Side-chain edits in a minibinder against RhoH

The starting design is a 66-residue minibinder that lays its third helix across bovine RhoH, a Rho-related GTP-binding protein, with its second helix alongside. All the structures and binding changes here come from computation, not experiment.

Target sequence: MLSSIKCVLVGDSAVGKTSLLVRFTSETFPEAYKPTVYENTGVDVLMDGIQISLGLWDTAGNDAFRSIRPLSYQQADVVLMCYSVANHNSFLNLKNKWIGEVRSNLPCTPVLVVATQTDQREVGPHRASCVNAIEGKRLAQDVRAKGYLECSALSNRGVQQVFECAVRTAVNQARRRNRRRFFSINEC

Starting binder: MEELVRELKELFEKYGLEWIGADREYKNAEEAFDYAVDSLKKSGTDNQKAIFRIYNLLKKYIAAER

Modelled complex:
Amino acid sequence: MLSSIKCVLVGDSAVGKTSLLVRFTSETFPEAYKPTVYENTGVDVLMDGIQISLGLWDTAGNDAFRSIRPLSYQQADVVLMCYSVANHNSFLNLKNKWIGEVRSNLPCTPVLVVATQTDQREVGPHRASCVNAIEGKRLAQDVRAKGYLECSALSNRGVQQVFECAVRTAVNQARRRNRRRFFSINEC
Amino acid sequence: MEELVRELKELFEKYGLEWIGADREYKNAEEAFDYAVDSLKKSGTDNQKAIFRIYNLLKKYIAAER
């Protein structure tokens, strides 16, 4: 009975997390909602006929925000670990930095790996050196993510699917926890 | 600085949370947010709306100081 889902986006500051959130919320509530949606609540999404309140937390990735980032993790139902296909360092940092921080704060919370800015594979000065989907899926397996998704806020590709997958992942994890508690199993 | 403290007081009051440092005079935003974070921890609250609004207020202020 999950009617409210907390979704936290993590990753380096240059990967376009905010643009992804803005694109998603504009597509969901284009005329009825103003930019202040992020300040008061999440957005309402409809999944399988059920309206779910989706809280969207945009974390700040640089070290100046380290002391307040734990507030964003509290009771998160799903984490989106974001990297830019055009920024190889942001890709490496998912394994070298972010997965460790996430698992330390949220040992039982499912994670998804999200490649952003995939439009850069087609038109960018470094399009031939972008991170490809095979590399991204391998990283997702290495960090034991529940899934791997690709999107572009600029071209509006995959954006809705990222957040739909986030909601479904959170719901599935909640159902697994309920079954395990029913059978007296102490496991994430 | 005075605006940050005023907004923090308003948020803590709105959600019925005790802010230990409410009457303190702070040198900078970092000192103020340390007290606000500590107050949230001690309250034991799981009110996600309150935590969300306080988090984003602090985030906004840290960004402004840079």

On binder helix 3, Ile51, Phe52, Tyr55, Leu58 and Ile62 cover a hydrophobic patch formed by RhoH Trp57, Phe65, Ile68 and Leu71. Binder Gln48 hydrogen-bonds to target Lys6 and Gln75, and binder Lys59 forms a salt bridge with target Asp58. Each variant is built on the running best, initially this design.

K41M has a neutral predicted binding outlook. Lys41, on binder helix 2, has no steady partner, whereas methionine rests against RhoH Leu71 and Gln74, and binder Val37 also reaches that leucine. The extra packing brings no clear benefit, so the edit is set aside.

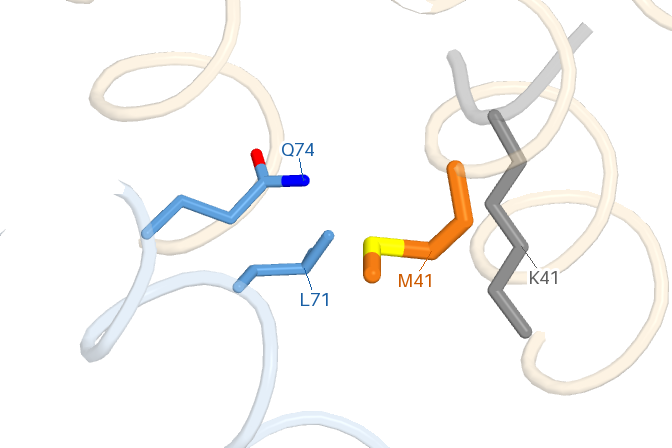
K41M beside RhoH Leu71 and Gln74, with the old side chain gray, the new one orange and target residues blue. Only one of the repeated predictions is pictured each time, with dashes for its possible hydrogen bonds; the text follows the consensus of the predictions, so the two can differ.

The next change is F52D/I62R, and the predicted hold is far looser. Binder Phe52 normally lies against RhoH Asn40 and Trp57, and binder Ile62 against RhoH Phe65 and Ile68. The variant cannot be placed reliably. Putting charges against hydrophobic surface is a plausible cause, though either edit could be responsible.

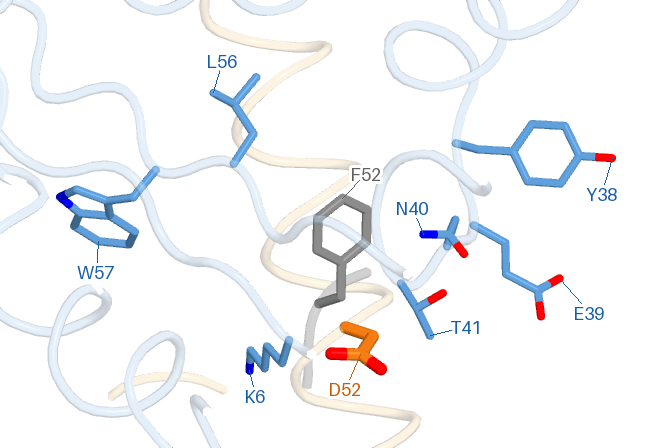
F52D near RhoH Tyr38, Asn40 and Trp57.

For the binder carrying F52W, the predicted association is on par with the running best. Tryptophan keeps the phenylalanine's contacts with RhoH Asn40 and Trp57 and adds Tyr38, while binder Lys59 loses its salt bridge. There seems to be room for a larger aromatic ring, but the edit is not kept.

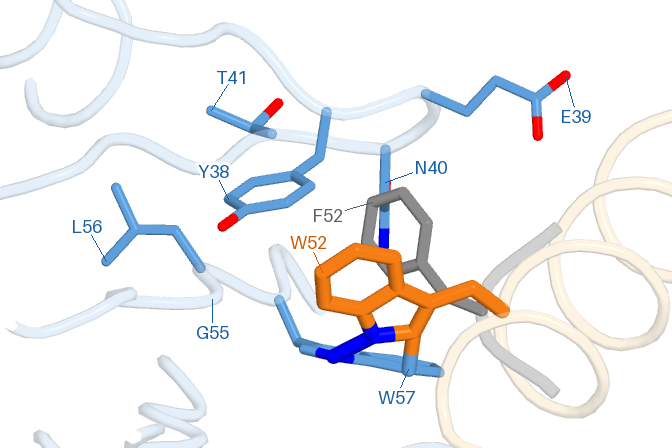
F52W with RhoH Tyr38, Asn40 and Trp57.

The computed outlook for I51F is strongly negative. Binder Ile51 sits against RhoH Trp57 and Leu71, and with phenylalanine there no dependable binding arrangement emerges. Both side chains are hydrophobic, so the ring's size or shape is the likely problem.

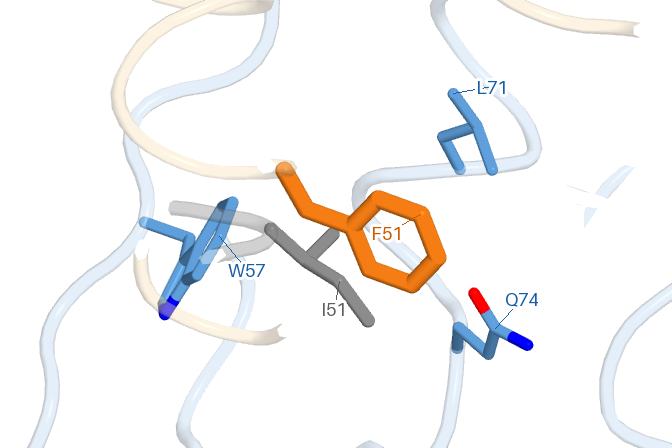
I51F near RhoH Trp57, Leu71 and Gln74.

With Q48T/F52K/R66W, the modelled grip is much looser. The edits replace the binder's hydrogen-bond partner for RhoH Lys6 and Gln75, its ring against RhoH Trp57, and a terminal arginine that only grazes RhoH Asn62 and Ala64. The resulting complex is uncertain. Losing the first two seems costlier, but the effects cannot be separated.

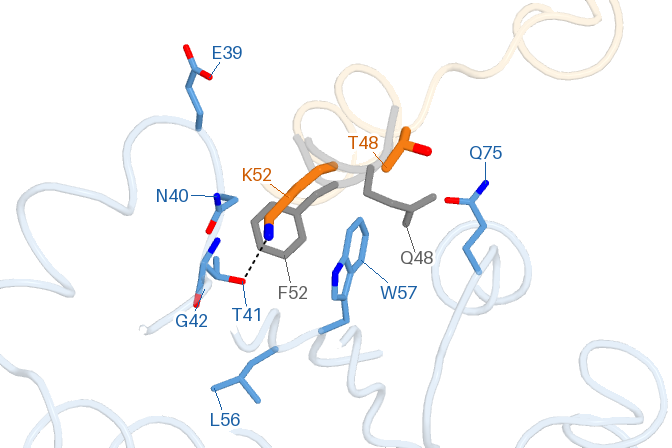
Q48T/F52K near RhoH Asn40, Trp57 and Gln75.

Association of the I51Q/R53P/A63I variant is predicted to be heavily disfavored. Beforehand, binder Arg53 only brushes RhoH Glu39 and Asn40, and binder Ala63 brushes RhoH Phe65. Afterward there is no trustworthy placement to inspect. Proline may disrupt helix 3, and glutamine puts a polar group where Ile51 met the target's hydrophobic patch.

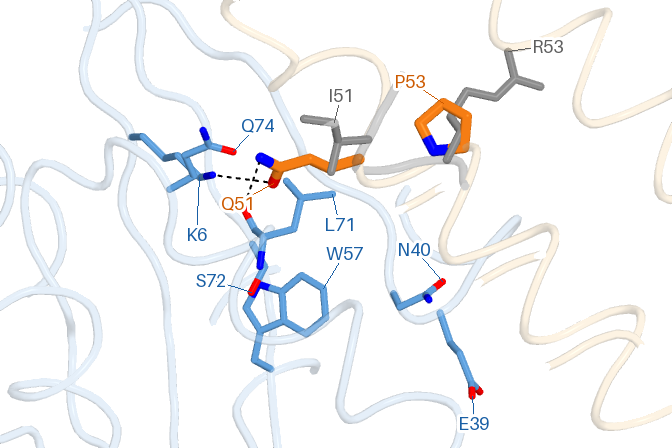
I51Q/R53P near RhoH Glu39, Asn40, Trp57 and Leu71.

For F52I/K59W, the predicted outlook is sharply negative. The binder gives up an aromatic ring against RhoH Trp57, plus a lysine that bonds to RhoH Asp58 and lies along Ala60 and Phe65. The new contacts cannot be read with confidence, but bulky tryptophan may fit poorly in a slender lysine's place.

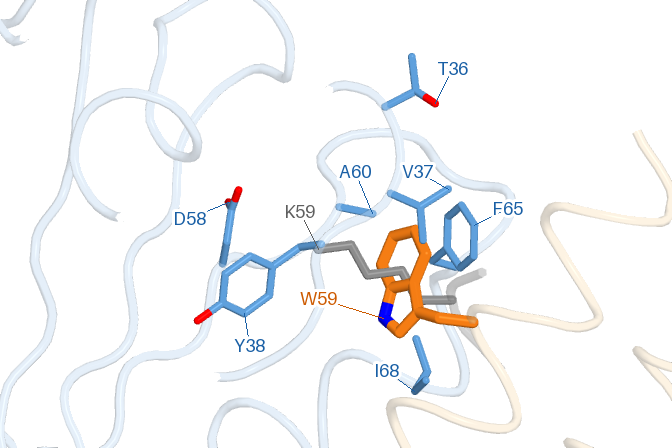
K59W near RhoH Asp58, Ala60, Phe65 and Ile68.

Next comes F33A, and the predicted hold is far tighter. On binder helix 2, Phe33 hardly touches RhoH Ser67, and alanine only skims Ser67 and Ile68. The gains appear elsewhere: binder Asp34 hydrogen-bonds to target Ser67, binder Val37 meets target Leu71, and binder Ala63 meets target Phe65. Removing the ring may let the helices settle closer to RhoH. This variant becomes the running best.

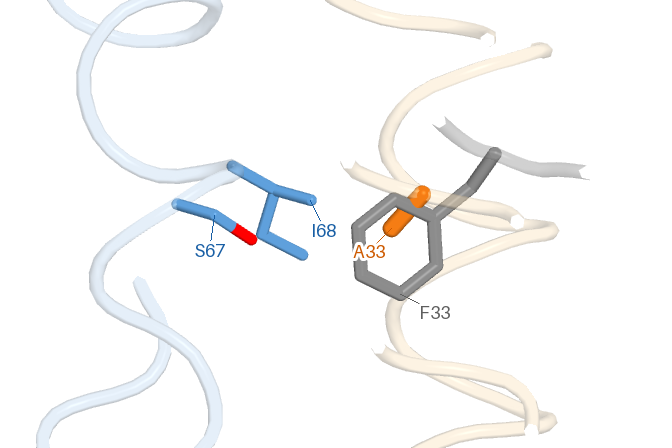
F33A beside RhoH Ser67 and Ile68.

With R53K/K59I added, the computed association is disfavored relative to the running best. Binder Arg53 by now has a salt bridge to RhoH Glu39, which lysine reduces to simple contact. Isoleucine at binder position 59 touches RhoH Ala60, Phe65 and Ile68 but cannot make lysine's bonds to Asp58. Binder Phe52 also leaves target Asn40, and binder Ala63 leaves target Phe65. The lost polar contacts and packing may both contribute, and the pair is dropped.

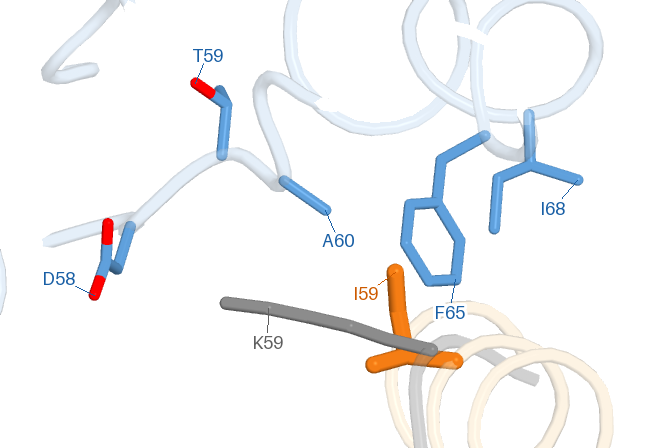
K59I with RhoH Asp58, Ala60, Phe65 and Ile68.

Q48M/I51R/I62M has a very negative predicted outlook. Binder Gln48 had bonded to RhoH Lys6, and binder Ile62 had covered RhoH Ala64, Phe65 and Ile68. No convincing complex results. Arginine in place of binder Ile51, facing RhoH Trp57 and Leu71, is a natural suspect, although it is not tested alone.

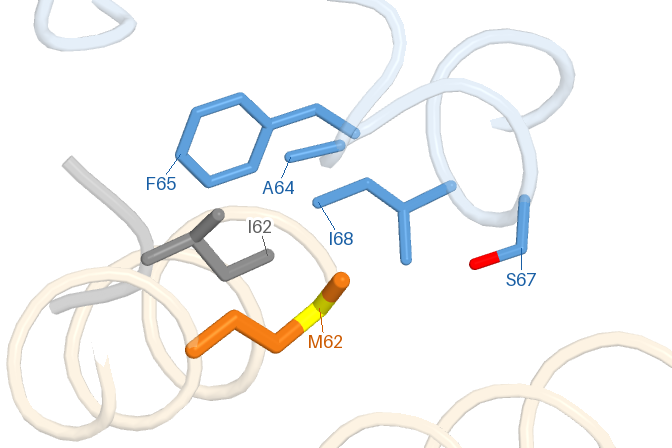
I62M near RhoH Ala64, Phe65 and Ile68.

Under D34H/V37E/T45F, the hold is expected to loosen. Binder His34 loses the aspartate's hydrogen bond to RhoH Ser67, and binder Glu37 keeps RhoH Leu71 but loses Ile68. In the binder loop, Phe45 rests on RhoH Gln74 in place of a backbone hydrogen bond. Binder Glu30 and Gln48 gain contacts, apparently too little to compensate, while binder Leu40 leaves target Leu71 and the hydrogen bonds to the backbone of target Asp58 disappear.

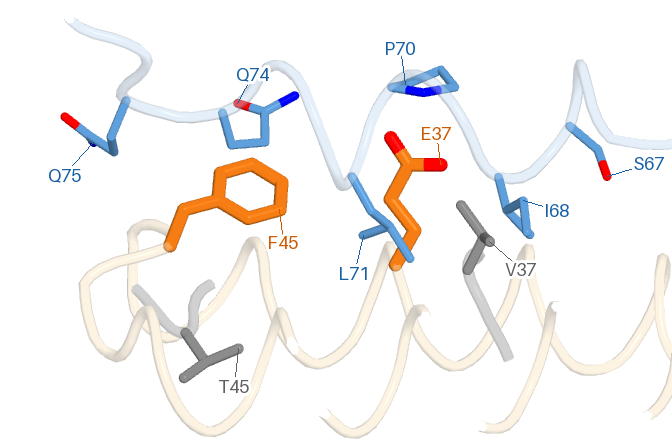
V37E/T45F near RhoH Ile68, Leu71 and Gln74.

For the binder carrying E30Q, predicted association matches the running best. Glu30, on binder helix 2, only skims RhoH Ala64 and Ser67, and glutamine only skims Ala64. Removing so peripheral a charge seems to matter little, and F33A remains the only edit kept.

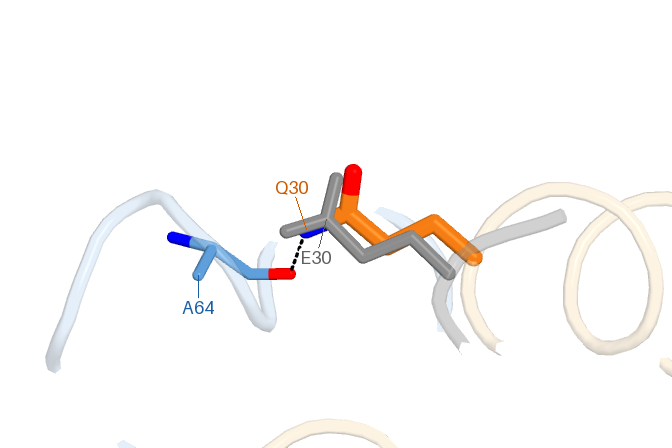
E30Q beside RhoH Ala64.

The modelled outlook for E30Q/K41M/D46T is positive. Binder Gln30 now hydrogen-bonds to the backbone of RhoH Ala64, and binder Met41 reaches RhoH Gln74 where lysine had no steady contact. In the loop, binder Thr46 rests against RhoH Gln75, which aspartate scarcely reached. Binder Gln48 gains contacts with target Lys6 and Gln75, although binder Thr45 loses its bond to target Gln74 and binder Tyr55 loses target Asp58 and Ser72. E30Q and K41M were each neutral alone, the latter on the starting design, so the gain could come from D46T or from the combination. All three are carried forward.

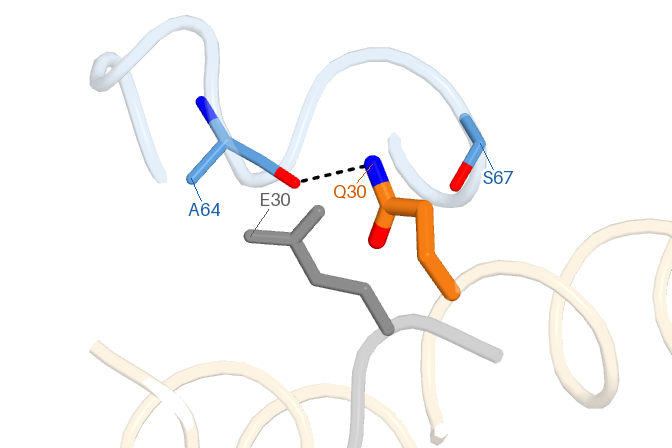
E30Q with RhoH Ala64 and Ser67.

The change I54E/R66Q gives a tighter predicted hold. On binder helix 3, Ile54 barely reaches RhoH Leu71, whereas glutamate packs against it, perhaps using its methylene groups while the charge stays in water. Binder Gln66 touches RhoH Ala64 just as arginine did. Binder Leu40 loses target Leu71, and binder Ile62 loses target Ile68. These contacts do not clearly explain the gain, and both edits join the running best.

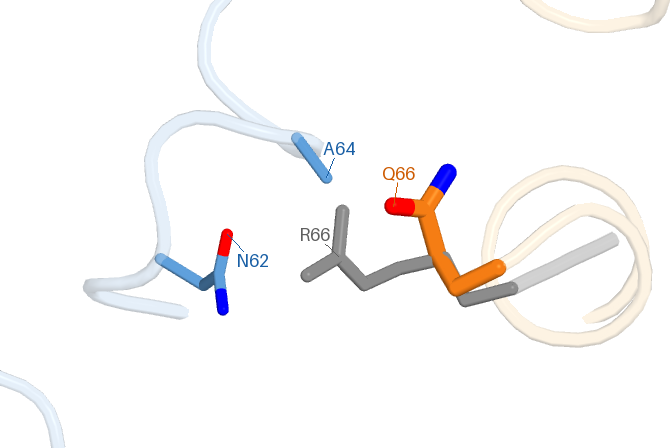
R66Q near RhoH Asn62 and Ala64.

With L58W/I62L, association is computed to be strongly disfavored. Binder Trp58 touches RhoH Ile68 as leucine did, while binder Leu62 keeps RhoH Phe65 and trades Ala64 for Ile68. Packing is lost between binder Gln48 and target Lys6, and between binder Lys59 and target Ile68. Those shifts look modest for so large a drop, but the bigger ring may disturb how helix 3 sits.

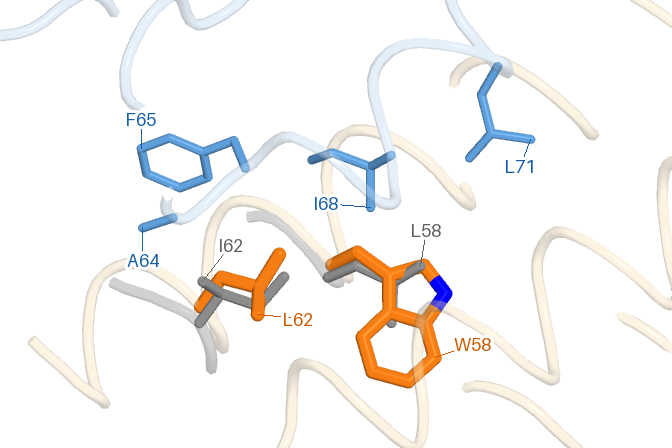
L58W/I62L near RhoH Ala64, Phe65 and Ile68.

L58Y carries a strongly negative predicted outlook. Binder Leu58 fits against RhoH Ile68, and with tyrosine there the binder has no well-defined position on the target. Together with the tryptophan variant, this suggests too little room for an aromatic ring.

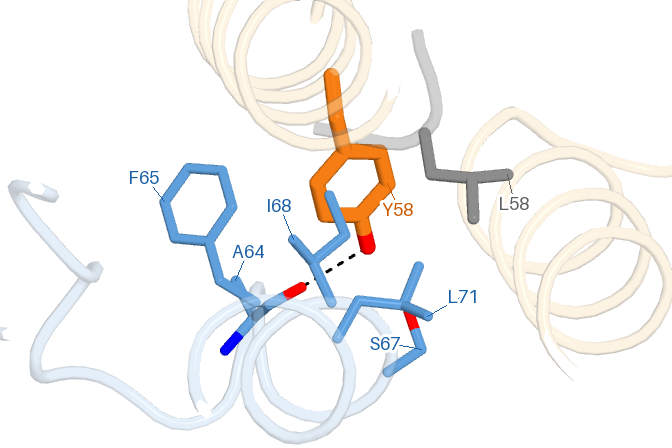
L58Y near RhoH Phe65, Ser67, Ile68 and Leu71.

The best design overall is E30Q/F33A/K41M/D46T/I54E/R66Q, which has a confidently modelled interface and is predicted to bind far better than the start.

Final binder: MEELVRELKELFEKYGLEWIGADREYKNAQEAADYAVDSLMKSGTTNQKAIFREYNLLKKYIAAEQ

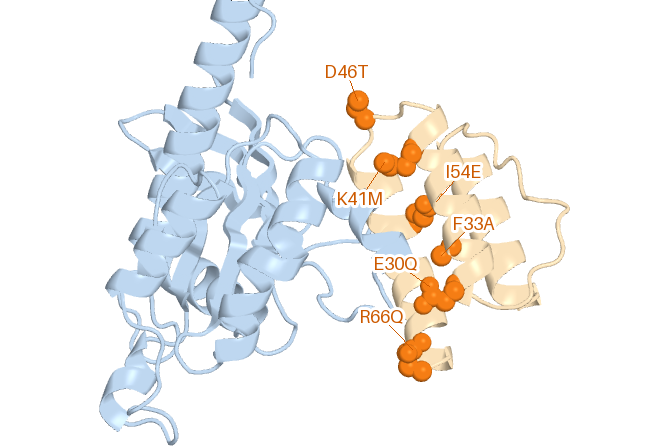
The final complex, with RhoH pale blue, the binder pale orange and side chains that differ from the start as orange spheres.

Against RhoH, the predictions favor a closely fitted hydrophobic face on helix 3. That means binder Ile51 against target Trp57 and Leu71, an aromatic ring at binder position 52 against target Trp57, and binder Tyr55 spanning target Trp57, Ile68 and Leu71. Further along, they favor aliphatic binder Leu58 on target Ile68 and binder Ile62 on target Phe65. Lysine remains preferred at binder position 59, though its replacements came only with other edits, and in the final model it packs against target Phe65 and Ile68 without its salt bridge.

Around that core, the predictions favor a small residue at binder position 33, with binder Val37 against target Ile68 and Leu71. Polar side chains suit the rim, where binder Gln30 and Asp34 bond to target Ser67 and binder Gln48 bonds to target Lys6, Gln74 and Gln75. Binder Gln30, Met41, Thr46, Glu54 and Gln66 are supported only as parts of combinations. The predictions disfavor aromatic rings at binder positions 51 and 58 and, less certainly because those edits were grouped, charges at 51, 52 or 62 and proline within helix 3.